Redesigning a minibinder for 1,4-dihydroxy-2-naphthoyl-CoA hydrolase

The binder covers an exposed strand edge on its target, along with neighbouring loops and a helical patch. The target is 1,4-dihydroxy-2-naphthoyl-CoA hydrolase, an enzyme of phylloquinone biosynthesis, from Actinomycetes. Nothing here comes from a binding experiment: structures and outcomes alike are computed predictions.

Target sequence: MGVFVSEVRPRWSDMDAYGHVNHANTVTLLEEARVDLLFNEAKLRGVIDLAQGVVIAKLSVEYHLPLFATGGAVRIAVSVREIRGAYFILDYTVHNGTKESDPVAVTATTTLAPYDLVNSKPRRITDSERDFLAAWHNGGNGGVLRA

Starting sequence of the 89-residue binder: GRKLIFLYENETEKSLTIAGGIFEVSDDEEDIEILNEIKEEVEEEIEGLEPSENTVKEIEEEEDIPEEYLEKVEEFRKKYPRIFRRFFR

Predicted complex (target, then binder):
């Protein structure tokens, strides 16, 4: 329950000479964390259809501090803000380091719609997918629906 | 099928917001409801944001897609190649 933590290792080519990860490559790290949750963790829990793909309907990123990842991984905490019939919303927190106490460099949200690859269109979230996503809801006052 | 196209993009030194896309739909009422649910949420999420000259309005049929929209989408794909590749297969 709560927050899914991914340790993401930027490629050396994703950093400049000082270990700085630029804005575009930071968005790539968000994708890696999202894949870790929606494909890898979901598969371990028997929820395999999210791995067919999701469509990003909205991405919002706030760059609070420069992100440096020289020689290591960064902690990306992912939680589910909201689950509806045709979409769900993820929150991300990217730390400058691997510890929860390391400074937060980037925060983000994505609005995601699951996809039907056979028919090349968005589809509704299944009951098992909803149950999986609900496990990562941040435990706020309103449950799995509403921010 | 039909296509719904909108794009909002706003980038500053400290933030990036991108919303929208191209969705193919049939005349199936359930498919239309699914797309409308996503569209309404995205419109709600961007409603209070600063206006952007990159906003492209809805096109309901397979008519000509405005050249400026196609150019913006291509520039976006070059800048953020992994956003669409993983999730549009």
């Amino acid at each position: 329950m709560g927050v899914f933590v991914s340790e993401v290792r930027p490629r050396w080519s994703d950093m400049d000479a000082y270990g700085h990860v630029n804005h575009a490559n930071t968005v790539t790290l968000l994708e890696e964390a999202r894949v870790d949750l929606l494909f890898n963790e979901a598969k371990l829990r028997g929820v395999i259809d999210l791995a067919q793909g999701v469509v990003i309907a909205k991405l919002s990123v706030e760059y609070h501090l420069p992100l440096f990842a020289t020689g290591g991984a960064v902690r990306i905490a992912v939680s589910v803000r909201e689950i509806r019939g045709a979409y769900f919303i993820l929150d991300y927190t990217v730390h400058n380091g691997t510890k929860e106490s390391d400074p937060v460099a980037v925060t983000a949200t994505t609005t995601l719609a699951p996809y039907d690859l056979v028919n090349s269109k968005p589809r509704r979230i299944t009951d098992s997918e909803r149950d999986f996503l609900a496990a990562w809801h941040n435990g706020g006052n309103g449950g799995v629906l509403r921010a | 099928g039909r296509k719904l196209i909108f794009l909002y993009e706003n980038e500053t030194e400290k933030s990036l917001t991108i919303a929208g896309g191209i969705f193919e739909v049939s005349d199936d009422e359930e498919d239309i409801e699914i797309l409308n649910e996503i569209k309404e949420e995205v419109e709600e999420e961007i409603e209070g944001l600063e206006p952007s000259e990159n906003t492209v309005k809805e096109i309901e049929e397979e008519e000509d897609i405005p050249e400026e929209y196609l150019e913006k989408v291509e520039e976006f794909r070059k800048k953020y190649p992994r956003i669409f590749r993983r999730f549009f297969r």

The binder pairs its second strand with that edge, flanked by its first and third helices. Each mutant is built from and compared with the incumbent, the best design so far, and only an improvement is carried forward. Target residues are always labelled as such; all others are the binder's.

The first mutant changes Ile18 to Val in the pairing strand, where the backbone hydrogen-bonds to target Leu59. Its predicted classification is affinity-neutral. Valine keeps that bond, and both side chains are beta-branched and suit a strand, which probably explains the tolerance.

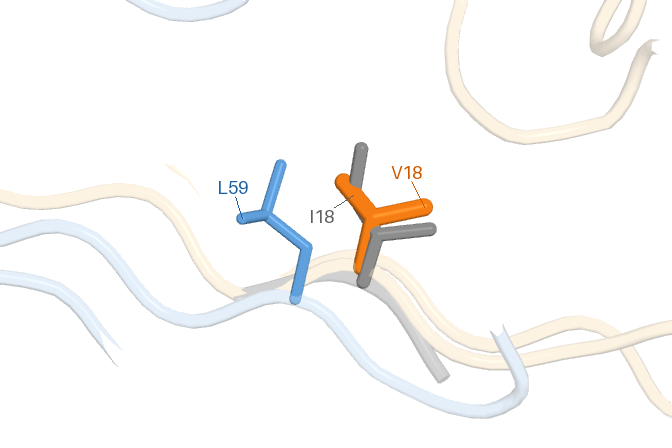
Ile18 to Val beside target Leu59, with the old side chain gray, the new one orange and the target blue. The close-ups each come from a single predicted structure, whose polar contacts are dashed; the text goes by what most predictions agree on, which may be fewer bonds.

Next come Lys14 to Asn, Glu61 to Asp and Arg82 to Val. Loop residue Lys14 bonds to target Tyr63 backbone to backbone, Glu61 has no lasting target contact, and Arg82, in the third helix, meets target Thr28 and forms a salt bridge with target Glu31. The predicted verdict is an equivalent binder. Asn14 preserves the backbone bond, while Val82 rests against target Val27 and Ile56, perhaps offsetting the lost bridge.

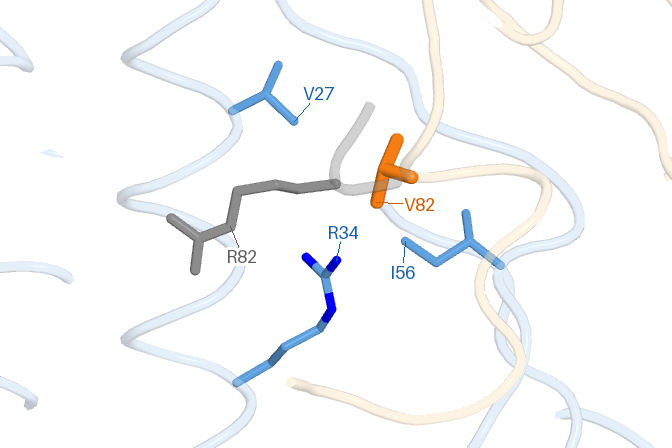
Arg82 to Val near target Val27, Arg34 and Ile56, with the old binder overlaid on the new pose.

Asn54 to Tyr and Glu61 to Asp alter loop residues that make no consistent target contact. Carrying them, the modelled complex appears far less stable than the incumbent's. The binder cannot be placed reliably. Asp61 was tolerated in the previous mutant, so suspicion falls on Tyr54, but the contacts offer no explanation.

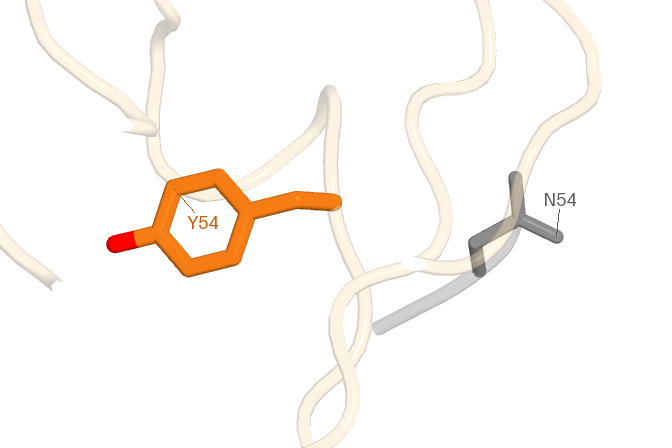
Asn54 to Tyr, overlaid on the earlier design's pose, with no target residue close enough to draw.

Another mutant combines Leu16 to Val, Ala19 to Ile and Asp31 to Tyr. In the strand, Leu16 shares backbone bonding with target Val61 and Ala19 touches target Lys58; in the first helix, Asp31 forms a salt bridge with target Lys121. It is classed as strongly affinity-reducing in the prediction. No trustworthy arrangement emerges. Tyrosine cannot supply aspartate's charge, but any of the replacements could be responsible.

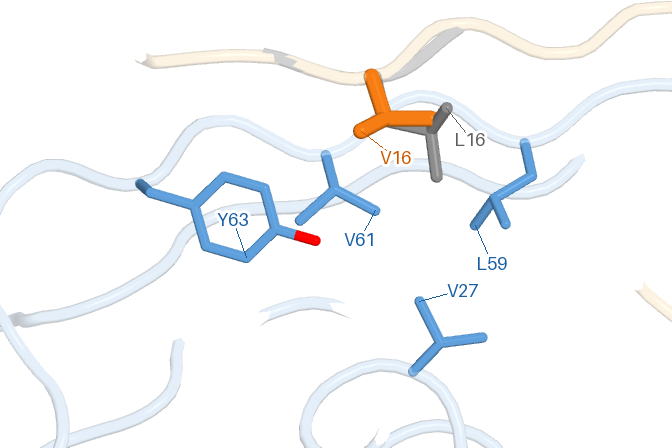
Leu16 to Val among target Val27, Leu59, Val61 and Tyr63.

Val42 to Ile and Ile83 to Leu change helix residues, the former touching target Ala57 and the latter target Val27 and Ile56. The computed verdict is a binder on a par with the incumbent. Ile42 keeps its partner, and Leu83 trades target Ile56 for Leu59, suggesting that these hydrophobic contacts accommodate small changes of shape.

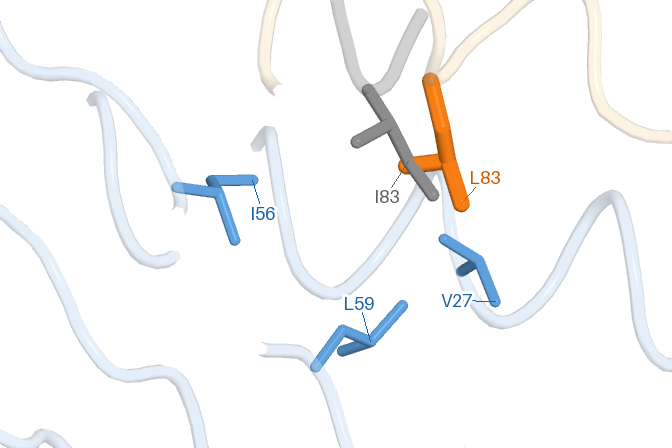
Ile83 to Leu near target Val27, Ile56 and Leu59.

Glu41 to Phe replaces a first-helix residue that leans on and hydrogen-bonds to target Tyr87, close to the like charge of target Glu82. With it, the predicted complex appears more stable, and this mutant becomes the incumbent. The ring lies against target Lys58, Tyr87 and Thr111. Removing repulsion while covering more surface probably outweighs the lost hydrogen bonding.

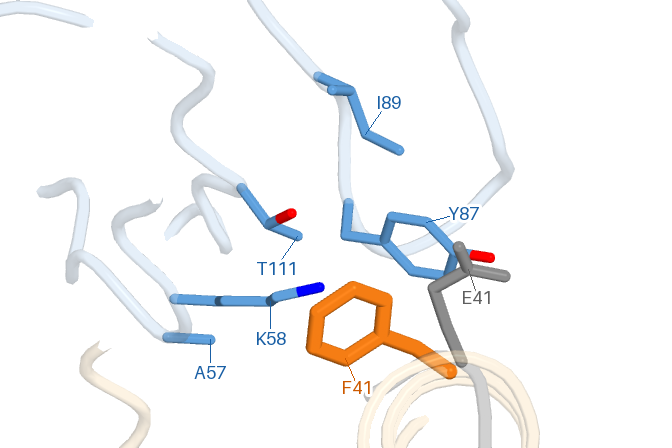
Glu41 to Phe among target Ala57, Lys58, Tyr87, Ile89 and Thr111.

Phe23 to Ala comes with Leu49 to Ile. Phe23 extends from the strand to target Val55, Ala113, Tyr115 and Pro122, while Leu49 stays clear of the target. The predicted classification is affinity-reducing. Neither new residue holds a target contact. The vacated hydrophobic patch is the likely cause, though the replacements are not tested separately.

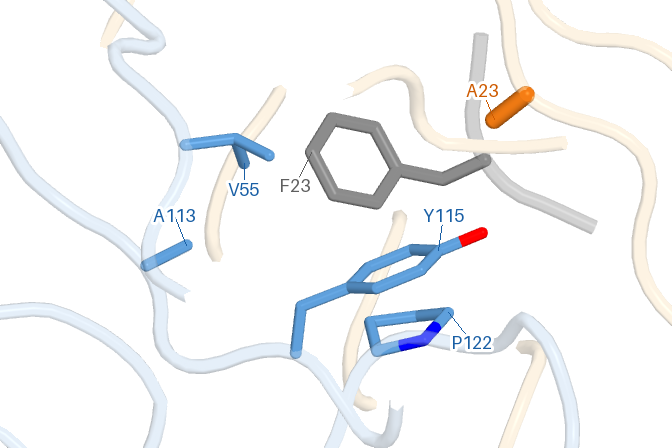
Phe23 to Ala beside target Val55, Ala113, Tyr115 and Pro122.

Leu16 to Ala acts alone on the strand residue paired with target Val61. The model's verdict is a severely impaired binder. The backbone bond survives, although Glu33 loses its salt bridge to target Arg124. These contacts hardly explain so large an effect; leucine's bulk may help hold the strand in position.

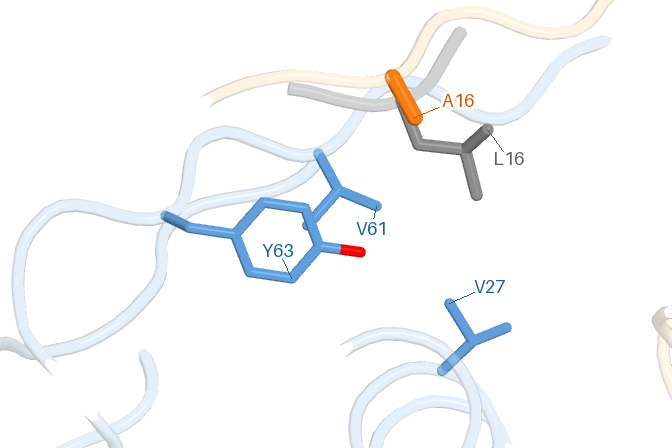
Leu16 to Ala near target Val27, Val61 and Tyr63.

The next replacements are Lys14 to Asn, Ile34 to Leu and Ile83 to Met. Lys14 pairs with target Tyr63, Ile34 in the first helix sits against target Pro122, Arg123 and Arg124, and Ile83 now touches target Val27 and Leu59. Carrying all three, the modelled complex appears as stable as the incumbent's. Asn14 keeps its bond, Leu34 adds target Ala86, and Met83 shifts to target Ile56, Lys58 and Leu59. Glu33's bridge disappears here too, so that loss alone seems tolerable.

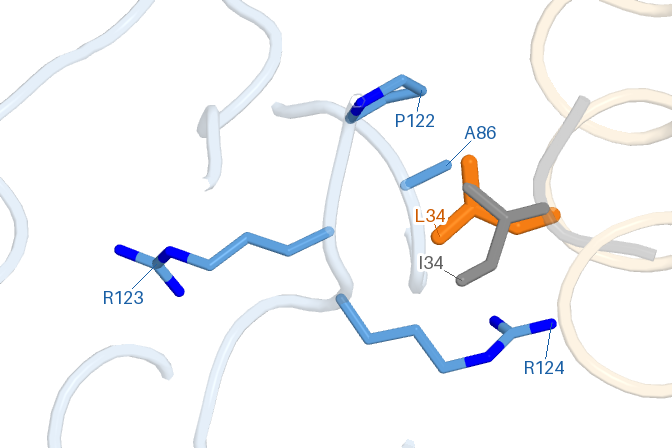
Ile34 to Leu beside target Ala86, Pro122, Arg123 and Arg124.

Ile18 to Val returns with Gly48 to Glu and Arg86 to Leu. Ile18 pairs with target Leu59, Gly48 lies away from the interface in the first helix, and Arg86 in the third only grazes target Val55 and Tyr115. The prediction classes this mutant as affinity-enhancing, making it the incumbent. Val18 keeps its bond and Leu86 settles against target Glu31. Nearby, Arg82 gains a salt bridge to target Asp14 and a hydrogen bond to target Asn25, and Phe87 reaches target Lys58. The third helix may be better seated, and Glu48 may steady the first, but no single replacement earns the credit.

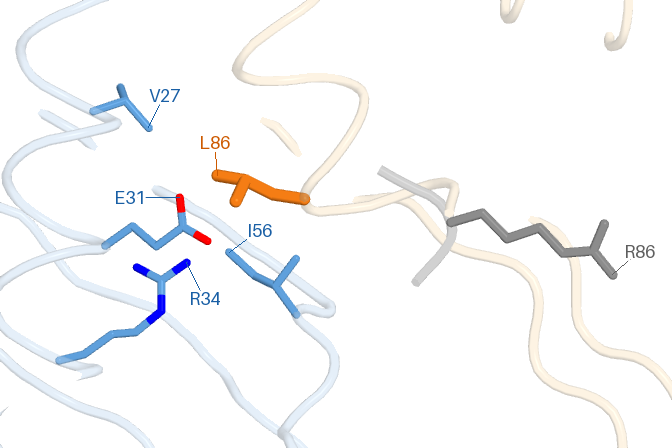
Arg86 to Leu near target Val27, Glu31, Arg34 and Ile56, with the old binder overlaid on the new pose.

Ile34 to Val and Glu47 to Lys both fall in the first helix, where Ile34 meets target Pro122, Arg123 and Arg124 and Glu47 has no regular partner on the target. The predicted verdict is an improved binder, and both replacements enter the incumbent. Val34 keeps the same neighbours, Lys47 gains none, and Glu30 loses a bridge to target Arg124. The contacts leave the gain unexplained.

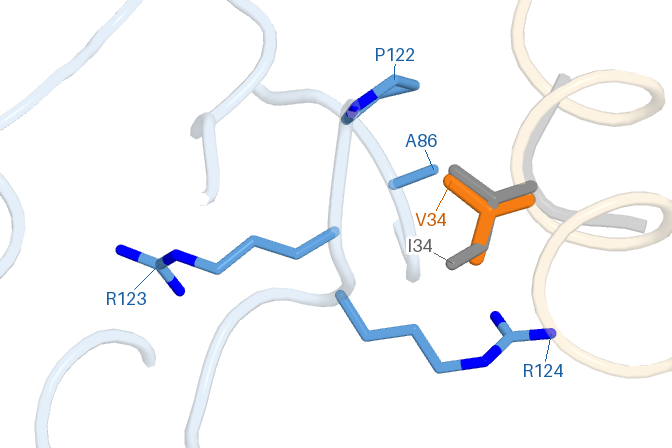
Ile34 to Val beside target Ala86, Pro122, Arg123 and Arg124.

Leu16 to Met is joined by Glu37 to Val and Phe87 to Val. Leu16 pairs with target Val61; Glu37, in the first helix, bonds to the backbone of target Ala86 and bridges to target Arg124; Phe87, in the third, covers target Ile56 through Leu59. The resulting complex is predicted to be much less stable. Met16 adds contact with target Leu59, but Val37 lies against target Gly85 through Tyr87 without polar bonds, and Val87 only brushes the target. Losing both a charged anchor and an aromatic cover plausibly contributes.

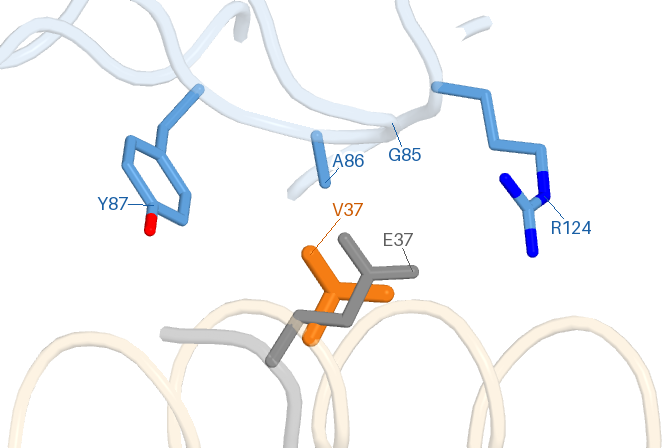
Glu37 to Val near target Gly85, Ala86, Tyr87 and Arg124.

Glu24 to Asn accompanies Arg82 to Ser. Glu24, in the strand, skims target Ser120 through Pro122, while Arg82 engages target Asp14, Asn25 and Thr28. The computed classification is strongly affinity-reducing. Asn24 bonds to the backbone of target Ser120, but Ser82 touches only target Glu31, and Phe87 loses part of its footing. Serine is probably too short to maintain arginine's polar links.

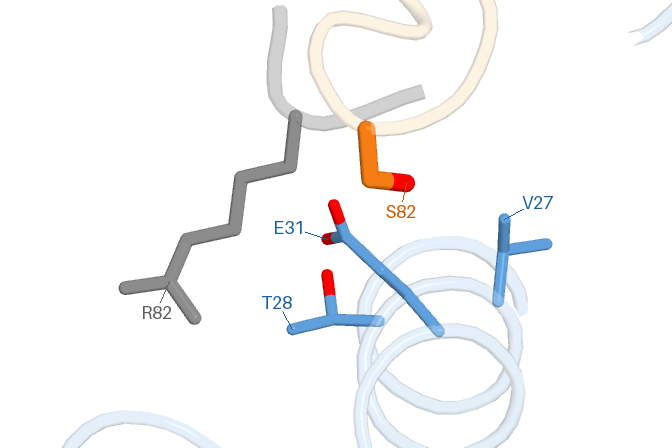
Arg82 to Ser near target Val27, Thr28 and Glu31, with the old binder overlaid on the new pose.

Arg82 to Gln changes only that partner of target Asp14, Asn25 and Thr28. The predicted verdict is a much weaker binder. Gln82 touches target Val27 instead, and Ile83 and Leu86 lose their contacts with the target helix. Arginine's charge and reach seem to matter in this incumbent; valine was tolerated earlier, before the links to target Asp14 and Asn25 formed.

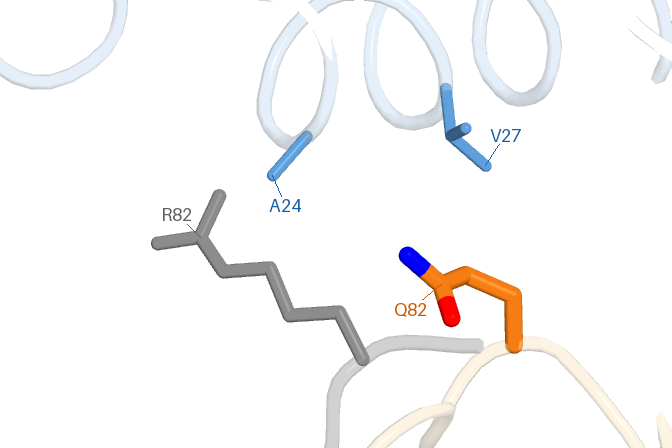
Arg82 to Gln near target Ala24 and Val27, with the old binder overlaid on the new pose.

Ser15 to Ala removes a hydroxyl from a strand residue in only glancing contact with target Val61, Glu62 and Tyr63. Carrying it, the modelled complex appears far less stable. The prediction finds no dependable placement. Such light contacts cannot account for this, though serine might support the local shape of the strand.

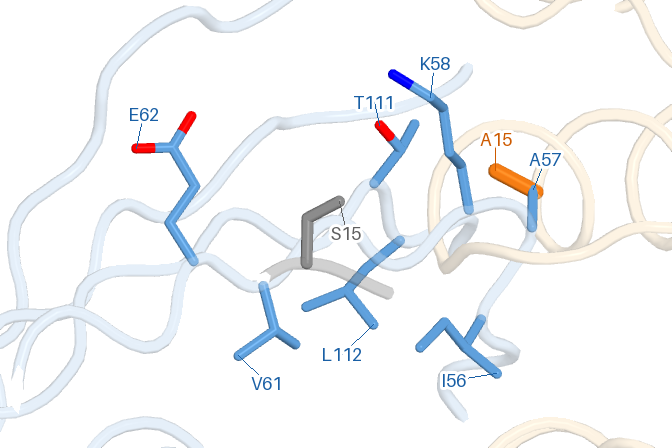
Ser15 to Ala, overlaid on the earlier design's pose, with target residues including Lys58, Val61 and Glu62.

Glu24 to Val is paired with Phe41 to Ser. Glu24 lies lightly against target Ser120 through Pro122, and Phe41 now contacts target Lys58, Tyr87, Ile89 and Thr111. The mutant is classed as sharply affinity-reducing by the model. Val24 scarcely reaches the target, and Ser41 retains only target Tyr87, with a hydrogen bond. That bond is probably a poor exchange for the surface the ring covered.

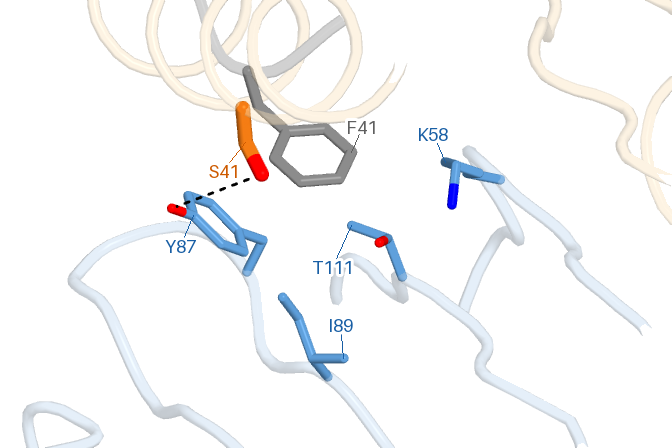
Phe41 to Ser among target Lys58, Tyr87, Ile89 and Thr111.

Lys14 to Met and Leu86 to Val alter the residues that meet target Tyr63 and Glu31, respectively. The computed verdict is a badly impaired binder. Met14 keeps the backbone bond, but Val86 loses touch with the target, and Arg82 abandons target Asp14 and Asn25 for target Glu31. A shorter, helix-disfavouring residue at 86 may unsettle its neighbours, although Met14 cannot be cleared.

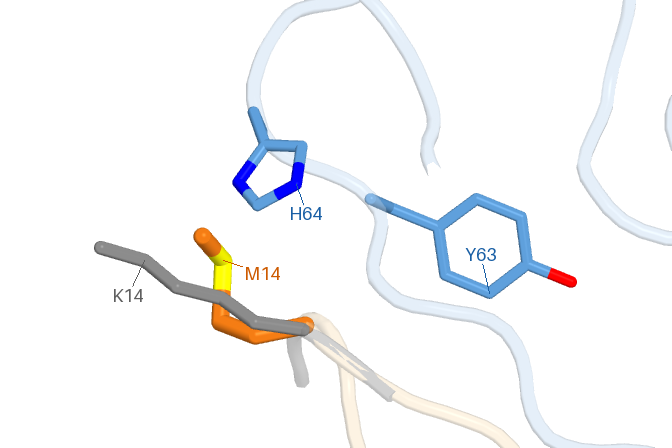
Lys14 to Met beside target Tyr63 and His64.

Phe6 to His, Phe41 to Ile and Leu86 to Met come together. Phe6, in the first strand, touches target Ala57, Phe41 fills the patch around target Tyr87, and Leu86 meets target Glu31. With these, the predicted complex appears much less stable. His6 loses contact and Ile41 keeps only target Tyr87. Met86 adds target Val27 and Thr28, apparently too little to offset the missing phenylalanines.

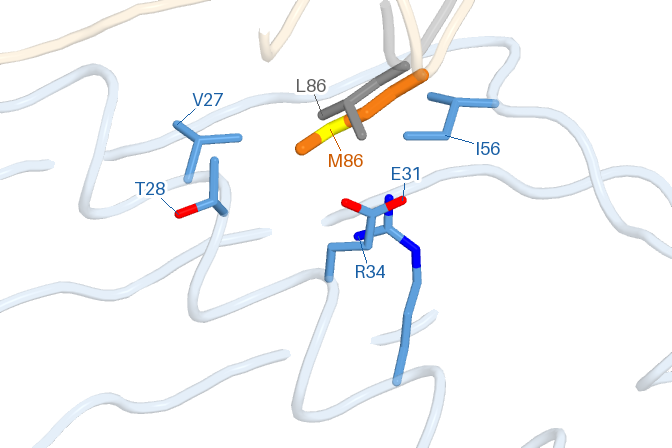
Leu86 to Met among target Val27, Thr28, Glu31, Arg34 and Ile56.

Phe41 to Tyr and Leu86 to Arg change the ring beside target Lys58, Tyr87, Ile89 and Thr111 and the leucine against target Glu31. The predicted classification is strongly affinity-reducing. Tyr41 hydrogen-bonds to target Thr111 but loses target Ile89. Arg86 makes only marginal contact, and Arg82 again leaves target Asp14 and Asn25. That rearrangement may be the cost, so tyrosine's own effect remains uncertain.

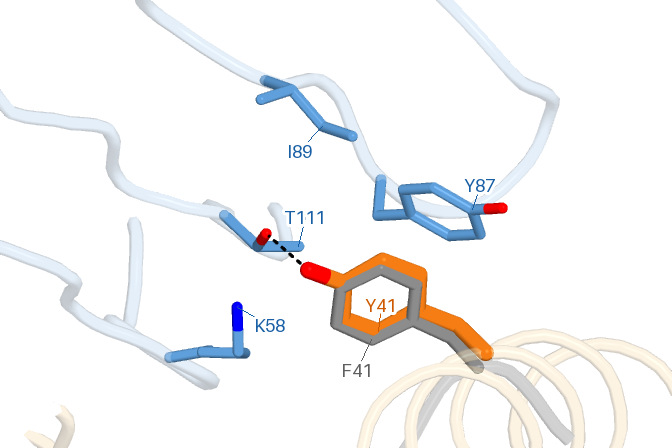
Phe41 to Tyr among target Lys58, Tyr87, Ile89 and Thr111.

The best design overall carries Ile18 to Val, Ile34 to Val, Glu41 to Phe, Glu47 to Lys, Gly48 to Glu and Arg86 to Leu. It is predicted to bind far better than the starting design, with a confidently modelled interface.

Final sequence: GRKLIFLYENETEKSLTVAGGIFEVSDDEEDIEVLNEIKEFVEEEIKELEPSENTVKEIEEEEDIPEEYLEKVEEFRKKYPRIFRLFFR

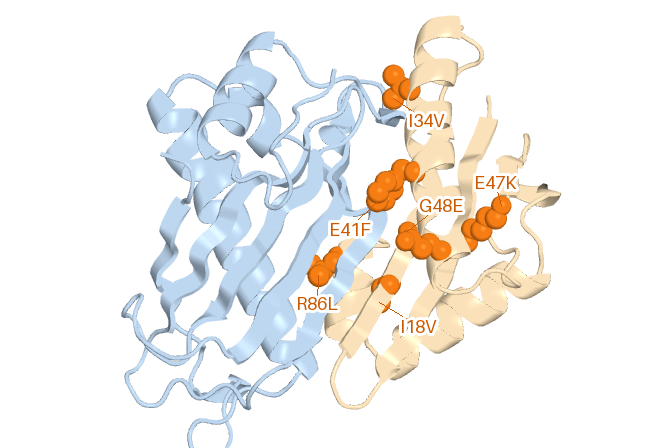
The final complex, with the target pale blue, the binder pale orange and side chains that differ from the start as orange spheres.

Against this target, the predictions favor a strand whose residues 14, 16, 18 and 20 bond to the backbone of target Tyr63, Val61, Leu59 and Ala57. Ser15 and Leu16 are best kept, while position 18 accepts isoleucine or valine. Phenylalanine is preferred at 41, beside target Tyr87, and apparently also at 23, against target Val55 and Pro122, and at 87, over target Ile56 through Leu59. Positions 34 and 83 accept several medium-sized hydrophobic residues.

Around these, the favored design places acidic residues at 31, 33, 37 and 45 against target Lys121, Arg124 and Lys58, and Arg82 against target Asp14 and Asn25, seemingly supported by Leu86. The predictions argue against an acid at 41, shrinking the interface rings, removing Arg82's charge once its links have formed, and assuming that a residue with little target contact is free to change.